The target is FAD assembly factor SdhE from Gammaproteobacteria: MEKSLLVKQLNFKARRGMKETSRIVRNLLDQIEDMSDEDLLELKKFIDLDDQKMFDYIFKHREIFFKDFSKLKKYFII

The starting design is an 80-residue minibinder: SSELSKEELRALLRLYKILSKAEDAYEEKKEEDPDGSIAKALRAGIKALRRAIANPDQYSVDEFQELAEEVKKEIEKAAQ

A model of the two together, with the target as the first chain:
């Protein structure tokens, strides 16, 4: 097994996941003018998550994410 | 202090929004003309935004707004 090829594949997948996380954050930030002060506080808490925890909420635990960040659910277009 | 006023929170989140847009513009301009003045200005603006976000107690709301407008102008130049 080629270790260098496996490492390249894993790095590519990690960058794609961070790209999608970045797009979700951008889509929320584009809507801040529509947000209440309580929604903005919850958005700040979400943005302050470390990258791995944010990734886990978005890709592994979406139901828990919408429970823990329930004020943000209405701003998700999809 | 650890508590942000409503006005401070809005101004800070606008910095996050402008930072995201500046990063997109820089990645585009870096591919076109990495050593050009617009790419350099975007890079400098991104650094300034990151510093302000990391140290919000060192900035007034007016200073956040001025920084956001300065970087927004560089993003607009990159789009021309």
């Amino acid at each position: 097994m080629e270790k260098s090829l496996l490492v390249k594949q894993l790095n590519f997948k990690a960058r794609r996941g961070m790209k999608e996380t970045s797009r979700i954050v951008r889509n929320l930030l584009d809507q801040i003018e529509d947000m209440s002060d309580e929604d903005l506080l919850e958005l700040k808490k979400f943005i302050d998550l470390d990258d791995q925890k944010m990734f886990d909420y978005i890709f592994k635990h979406r139901e828990i994410f919408f429970k823990d960040f329930s004020k943000l659910k209405k701003y998700f277009i999809i | 202090s650890s508590e942000l006023s409503k006005e401070e929170l809005r101004a800070l989140l606008r910095l996050y929004k402008i930072l995201s847009k500046a990063e997109d513009a820089y990645e585009e301009k870096k591919e076109e003309d990495p050593d050009g003045s617009i790419a350099k200005a975007l890079r400098a603006g991104i650094k300034a935004l990151r510093r302000a976000i990391a140290n919000p107690d060192q900035y007034s709301v007016d200073e956040f707004q001025e920084l956001a407008e300065e970087v927004k102008k560089e993003i607009e130049k990159a789009a021309q």

The binder's first helix lies against a mostly helical site on SdhE, where hydrophobic Leu29, Leu40, Leu41 and Ile47 sit among charged Arg26, Asp30, Glu33, Asp37 and Lys44. All structures and outcomes here are computed predictions, not laboratory measurements. Each design is made from, and compared with, the best one so far, called the template.

## Design 1

On the binder, Arg10 forms a salt bridge with target Asp37, hydrogen-bonds to the Met35 backbone and touches Leu40. Binder Tyr16 rests on target Leu29 and Ile47, and binder Lys17 on Leu29. What happens with R10F, Y16W and K17R?

Result: The design underperforms in silico. It has no reliable placement on the target, possibly in part because phenylalanine cannot make arginine's polar contacts.

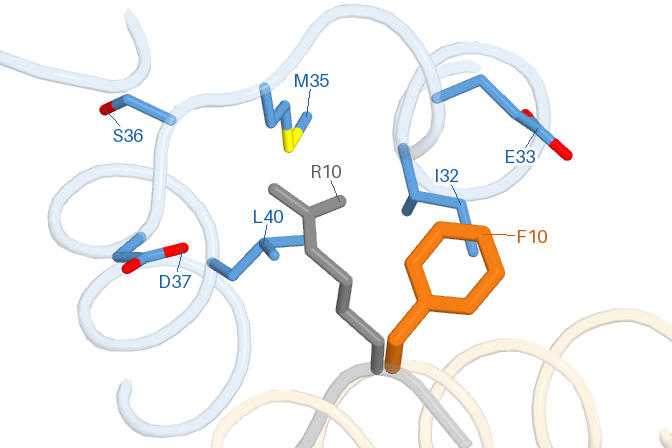
R10F beside target Met35, Asp37 and Leu40, with the old side chain gray, the new one orange and target residues blue. Only one of the repeated predictions is pictured each time, with dashes for its possible hydrogen bonds; the description keeps to bonds found in a majority of the models.

## Design 2

Binder Lys6 and Arg14 pair with target Asp37 and Glu33 respectively, while binder Leu9 nestles against target Leu40, Leu41 and Lys44. How do K6R, L9Y and R14E fare?

Result: The design ranks lower, and its position on SdhE is uncertain. Glutamate may repel target Glu33, or tyrosine may crowd the space leucine fills.

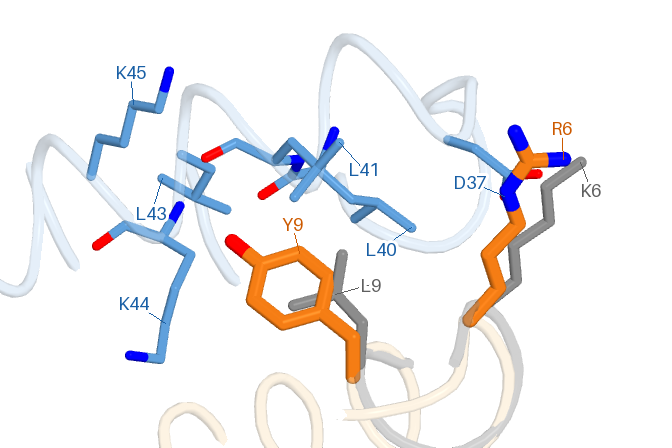
L9Y and K6R near target Asp37, Leu40, Leu41 and Lys44.

## Design 3

Binder Leu13 touches target Leu40 and Lys44, and binder Arg14 and Asp24 form salt bridges with target Glu33 and Arg26. What follows from L13R, R14W and D24T?

Result: The design comes out behind in the prediction, with no clear binding mode. Placing a charge against hydrophobic surface and removing salt-bridge partners are both plausible costs.

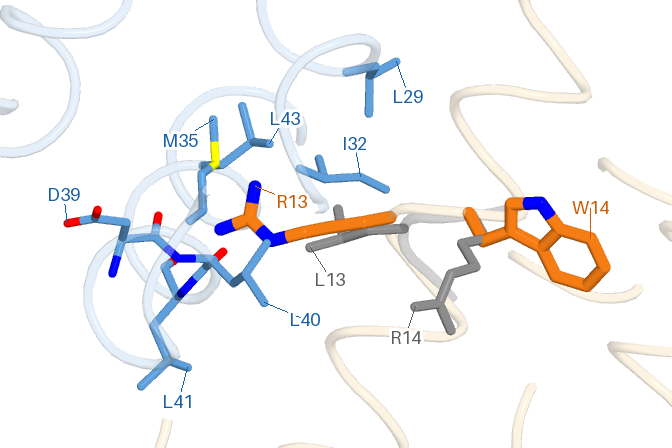
L13R and R14W near target Leu29, Ile32, Leu40 and Leu43.

## Design 4

Binder Ser2 in a loop, Ala44 in helix 2 and Lys77 in helix 3 make no lasting contact with the target. What do S2P, A44S and K77E do?

Result: This design outperforms the start in silico and becomes the template. The new residues also stay clear of SdhE, so contacts do not explain the gain.

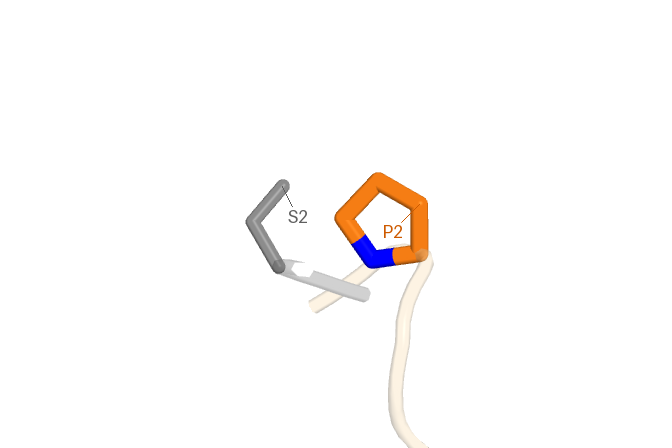
S2P, with no target residue close enough to draw.

## Design 5

Binder Lys6 and Arg10 both pair with target Asp37, while binder Leu12 only grazes target Lys44. How does the template respond to K6Y, R10W and L12I?

Result: Predicted affinity falls sharply, and no dependable complex emerges. Bulky aromatics replace the positive partners of target Asp37, a likely cost, though no single mutation can be blamed.

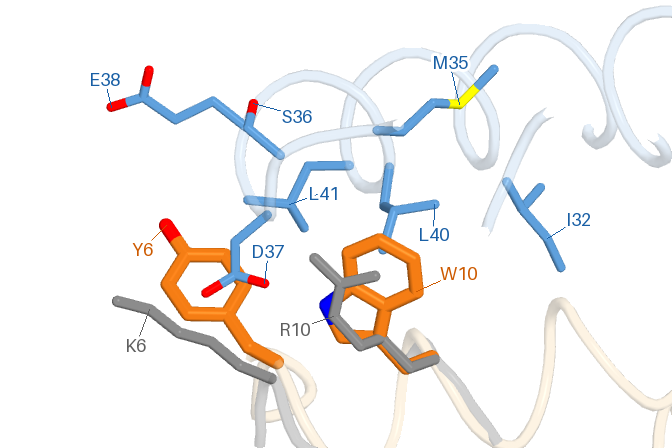
R10W and K6Y near target Met35, Asp37 and Leu40.

## Design 6

Binder Lys21, farther along helix 1, forms a salt bridge with target Asp30. What is the effect of K21Y alone?

Result: The design ranks far higher, and K21Y is carried forward. Tyr21 lies against target Arg26 and Asp30 and hydrogen-bonds to Asp30. Elsewhere, binder Arg14 gains contact with target Ile32, binder Lys17 with target Asp30, and binder Ser20 adds a backbone hydrogen bond with target Arg26. The ring probably offers broader packing than a flexible lysine while its hydroxyl keeps a polar link, which may seat the whole helix better.

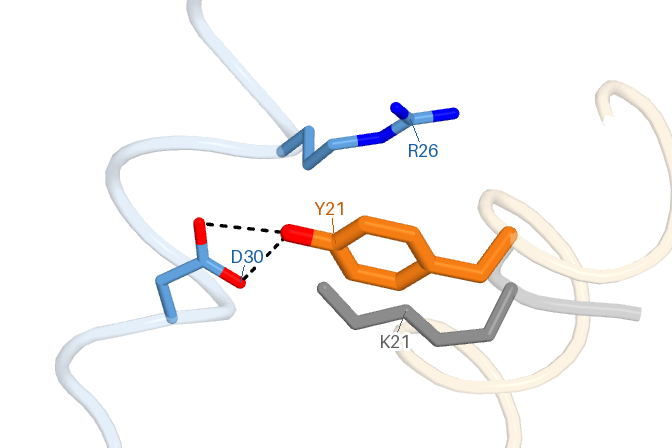
K21Y beside target Arg26 and Asp30.

## Design 7

Binder Arg14 now meets target Ile32 and Glu33, binder Lys17 lies across target Leu29 and Asp30, and binder Asp24 pairs with target Arg26. Where do R14M, K17A and D24N leave the design?

Result: It comes out far behind in the prediction and cannot be placed with confidence. The neutral replacements cannot form salt bridges, and alanine offers little packing surface, either of which could matter.

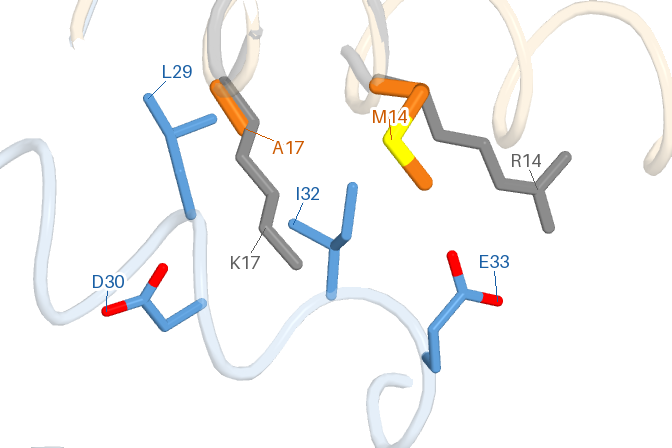
R14M and K17A near target Leu29, Asp30, Ile32 and Glu33.

## Design 8

Binder Gln65 sits in helix 3, without a steady partner on SdhE. What does Q65K do?

Result: The mutation is predicted to be harmless, ranking about the same, and is not kept. Binder Tyr16 gains contact with target Lys44 and binder Tyr21 loses its packing against target Asp30. Lys65 itself stays off the interface, which probably explains the even outcome.

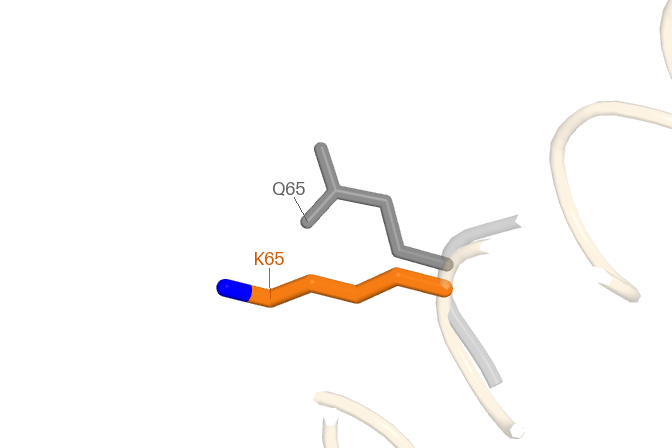
Q65K, with no target residue near enough to show.

## Design 9

Binder Lys6 pairs with target Asp37, binder Leu12 brushes target Lys44, and binder Leu13 rests on target Leu40. How do K6Q, L12V and L13F compare?

Result: The design ranks far lower. Gln6 still touches target Asp37 without a salt bridge, Val12 has no stable contact, and Phe13 reaches target Leu29, Ile32, Leu40, Leu43, Lys44 and Ile47. The binder shifts, and its Tyr16 loses target Ile47. The larger ring may displace the helix, so wider contact at one position need not mean a better fit.

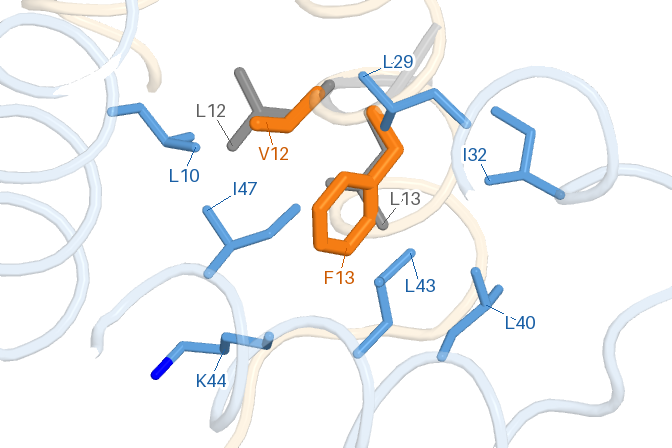
L13F and L12V near target Leu29, Ile32, Leu40, Lys44 and Ile47.

## Design 10

Binder Arg10 pairs with target Asp37 and hydrogen-bonds to the Ile32 and Met35 backbones. Binder Lys17 and Tyr21 both meet target Asp30. What comes of R10H, K17Y and Y21D?

Result: The design underperforms badly in silico, with no trustworthy placement. Histidine is probably too short to stand in for arginine, and aspartate both removes the ring at position 21 and may repel target Asp30.

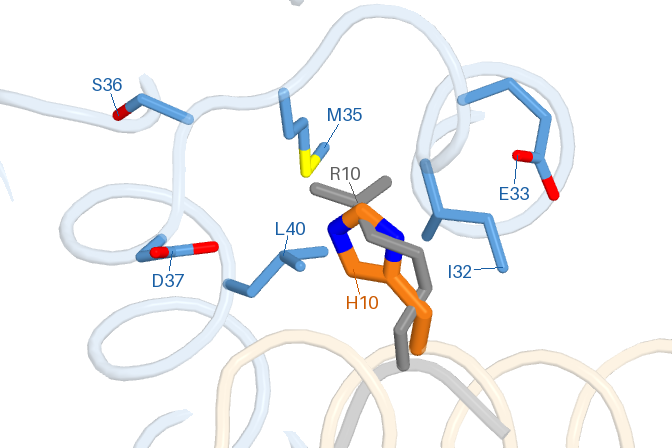
R10H near target Ile32, Met35, Asp37 and Leu40.

## Design 11

Binder Leu9 covers target Leu40, Leu41 and Lys44, binder Arg14 meets target Ile32 and Glu33, and binder Tyr16 covers target Leu29 and Ile47. What happens with L9Q, R14L and Y16V?

Result: Predicted affinity falls steeply, and the bound arrangement is unresolved. Reduced hydrophobic packing at positions 9 and 16 may compound the loss of charge at 14.

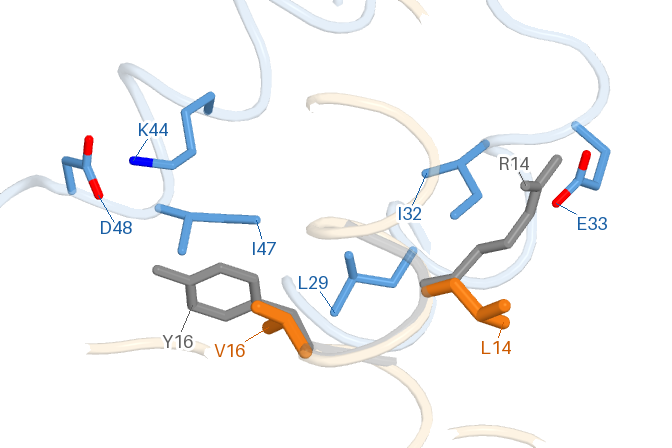
Y16V and R14L near target Leu29, Ile32, Glu33 and Ile47.

## Design 12

Binder Ser1 has no regular target partner, binder Arg10 engages target Asp37 and nearby backbone, and binder Ser20 hydrogen-bonds to target Arg26. How do S1L, R10F and S20D fare?

Result: Together they are predicted to be very harmful. Leu1 stays free, Phe10 touches target Ile32, Glu33 and Leu40, and binder Asp20 forms a salt bridge with target Arg26. However, the binder moves: its Arg14 loses target Ile32 and Glu33, and its Tyr21 stops packing against target Asp30. The new contacts apparently cannot make up for these losses and for Arg10's polar network.

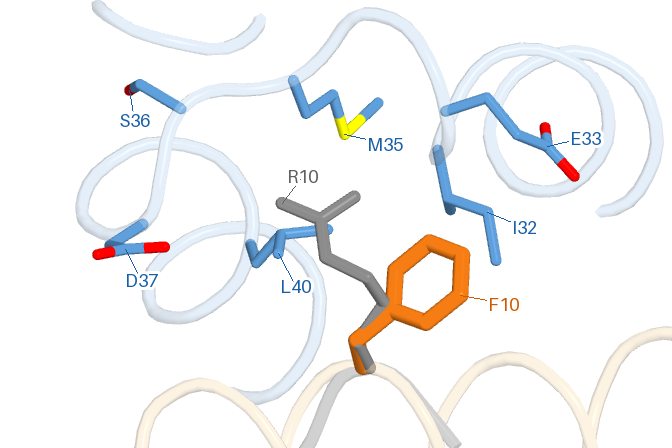
R10F beside target Ile32, Glu33, Asp37 and Leu40.

## Design 13

Binder Arg14 leans on target Ile32 and forms a salt bridge with Glu33. What does R14Y do by itself?

Result: The design ranks lower. Tyr14 only skims target Ile32, and binder Lys17 loses target Asp30, although binder Leu13 gains target Leu43 and Lys44. The missing salt bridge suggests that this position suits a long, positive side chain.

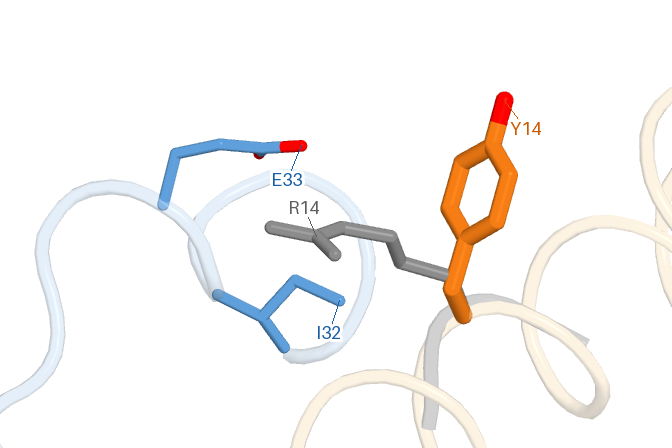
R14Y beside target Ile32 and Glu33.

## Design 14

Binder Lys6 forms a salt bridge with target Asp37, while binder Glu8 and Glu23, also in helix 1, have no persistent target contacts. What follows from K6A, E8Q and E23Q?

Result: Predicted affinity rises, and all three mutations enter the template. Ala6 still touches target Asp37, the glutamines stay off the target, and binder Tyr16 gains target Lys44. The salt bridge at position 6 appears dispensable here. Less negative charge on the binder might suit this acid-rich site, but the contacts do not show which mutation helps.

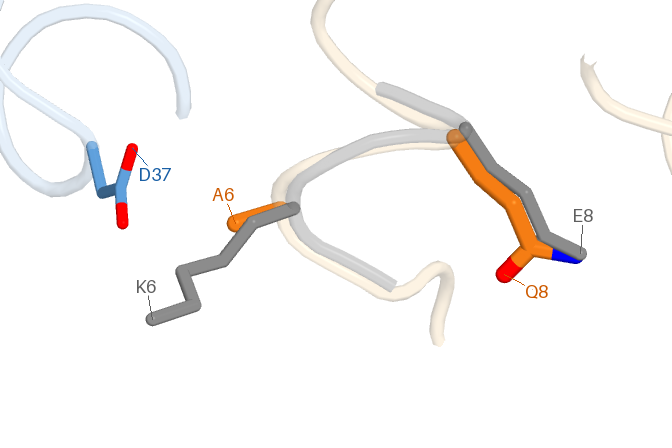
K6A and E8Q with target Asp37.

## Design 15

Binder Leu13 sits mid-interface against target Leu40. What is the effect of L13E?

Result: The mutation is predicted to be very harmful, leaving no convincing bound position. Glutamate would probably have to shed water among the target's hydrophobic side chains, which is costly for a charged group.

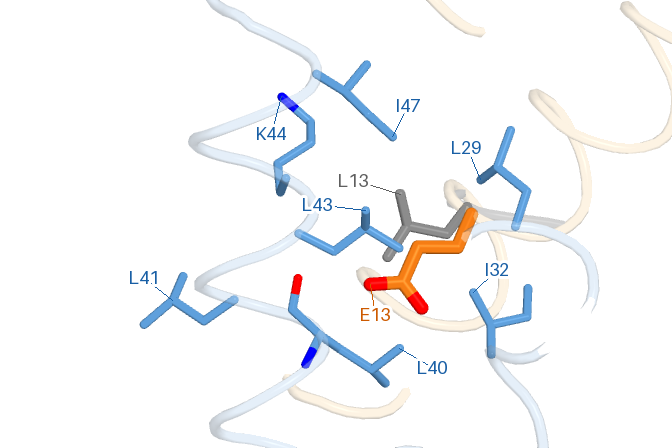
L13E near target Leu29, Ile32, Leu40, Leu43 and Ile47.

## Design 16

Binder Arg10 engages target Ile32, Met35, Asp37 and Leu40, binder Lys17 touches target Leu29 and Asp30, and binder Asp24 pairs with target Arg26. How do R10H, K17F and D24E compare?

Result: The design comes out far behind in the prediction, without a well-defined complex. D24E preserves charge, so losing the long, positive side chains at 10 and 17 seems the likelier cause, though the effects cannot be separated.

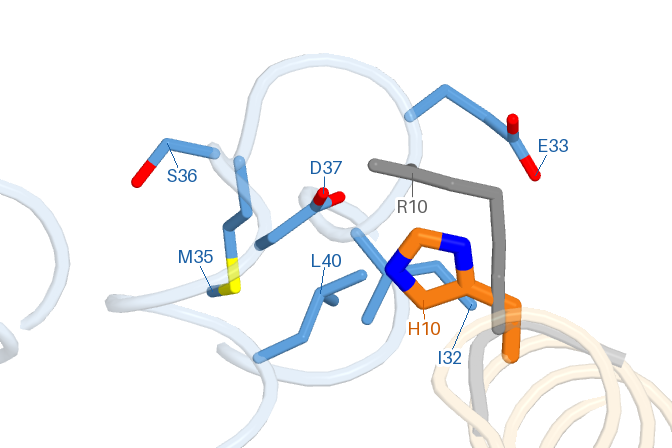
R10H beside target Ile32, Met35, Asp37 and Leu40.

## Design 17

Binder Lys17 stretches over target Leu29 and Asp30. What happens with K17D alone?

Result: Predicted affinity falls sharply, and the binder's placement becomes uncertain. Aspartate lacks lysine's long carbon chain for packing against target Leu29 and probably repels Asp30.

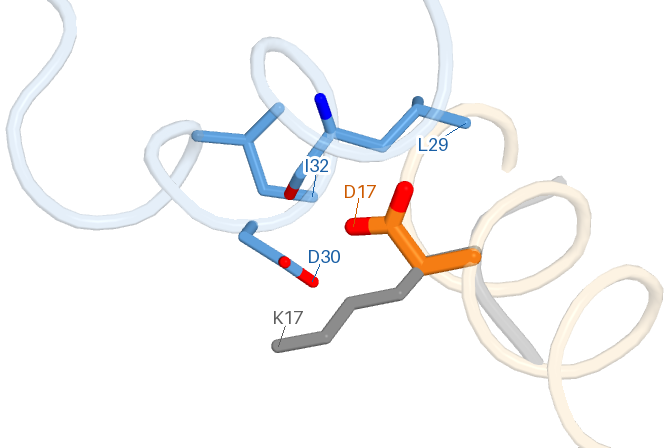
K17D near target Leu29, Asp30 and Ile32.

## The overall best

Design 14 is the best overall, ranking far above the start with a confidently predicted interface. It carries S2P, K6A, E8Q, K21Y, E23Q, A44S and K77E, of which only K21Y is tested alone.

Its sequence is: SPELSAEQLRALLRLYKILSYAQDAYEEKKEEDPDGSIAKALRSGIKALRRAIANPDQYSVDEFQELAEEVKKEIEEAAQ

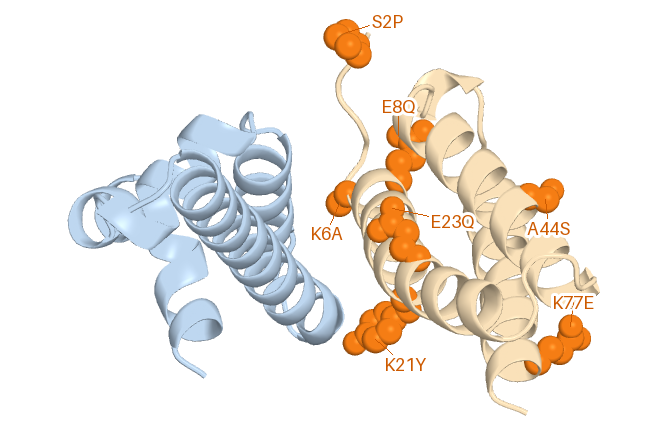
The whole final complex, with the target pale blue, the binder pale orange and side chains that differ from the start as orange spheres.

## What SdhE wants from a binder

The predictions favor a helix with a hydrophobic strip bordered by polar side chains. Binder Leu9, Leu13 and Tyr16 cover the target surface formed by Leu29, Leu40, Leu41, Lys44 and Ile47. Beside them, long, positive side chains suit the acidic edge: binder Arg10 for target Asp37 and nearby backbone, binder Arg14 for target Glu33, and binder Lys17 for target Leu29 and Asp30. Single mutations support the choices at 13, 14 and 17, while those at 9, 10 and 16 rest on combined changes.

The clearest predicted gain comes from tyrosine at binder position 21, which combines packing against target Arg26 and Asp30 with a hydrogen bond. Binder Ser20 and Asp24 supply polar partners for that same arginine, and position 6 can be as small as alanine.

The predictions disfavor acidic residues at binder positions 13 and 17, and tyrosine at 14. Less directly, they argue against replacing Arg10, enlarging Leu13, or adding contacts at the price of shifting the helix.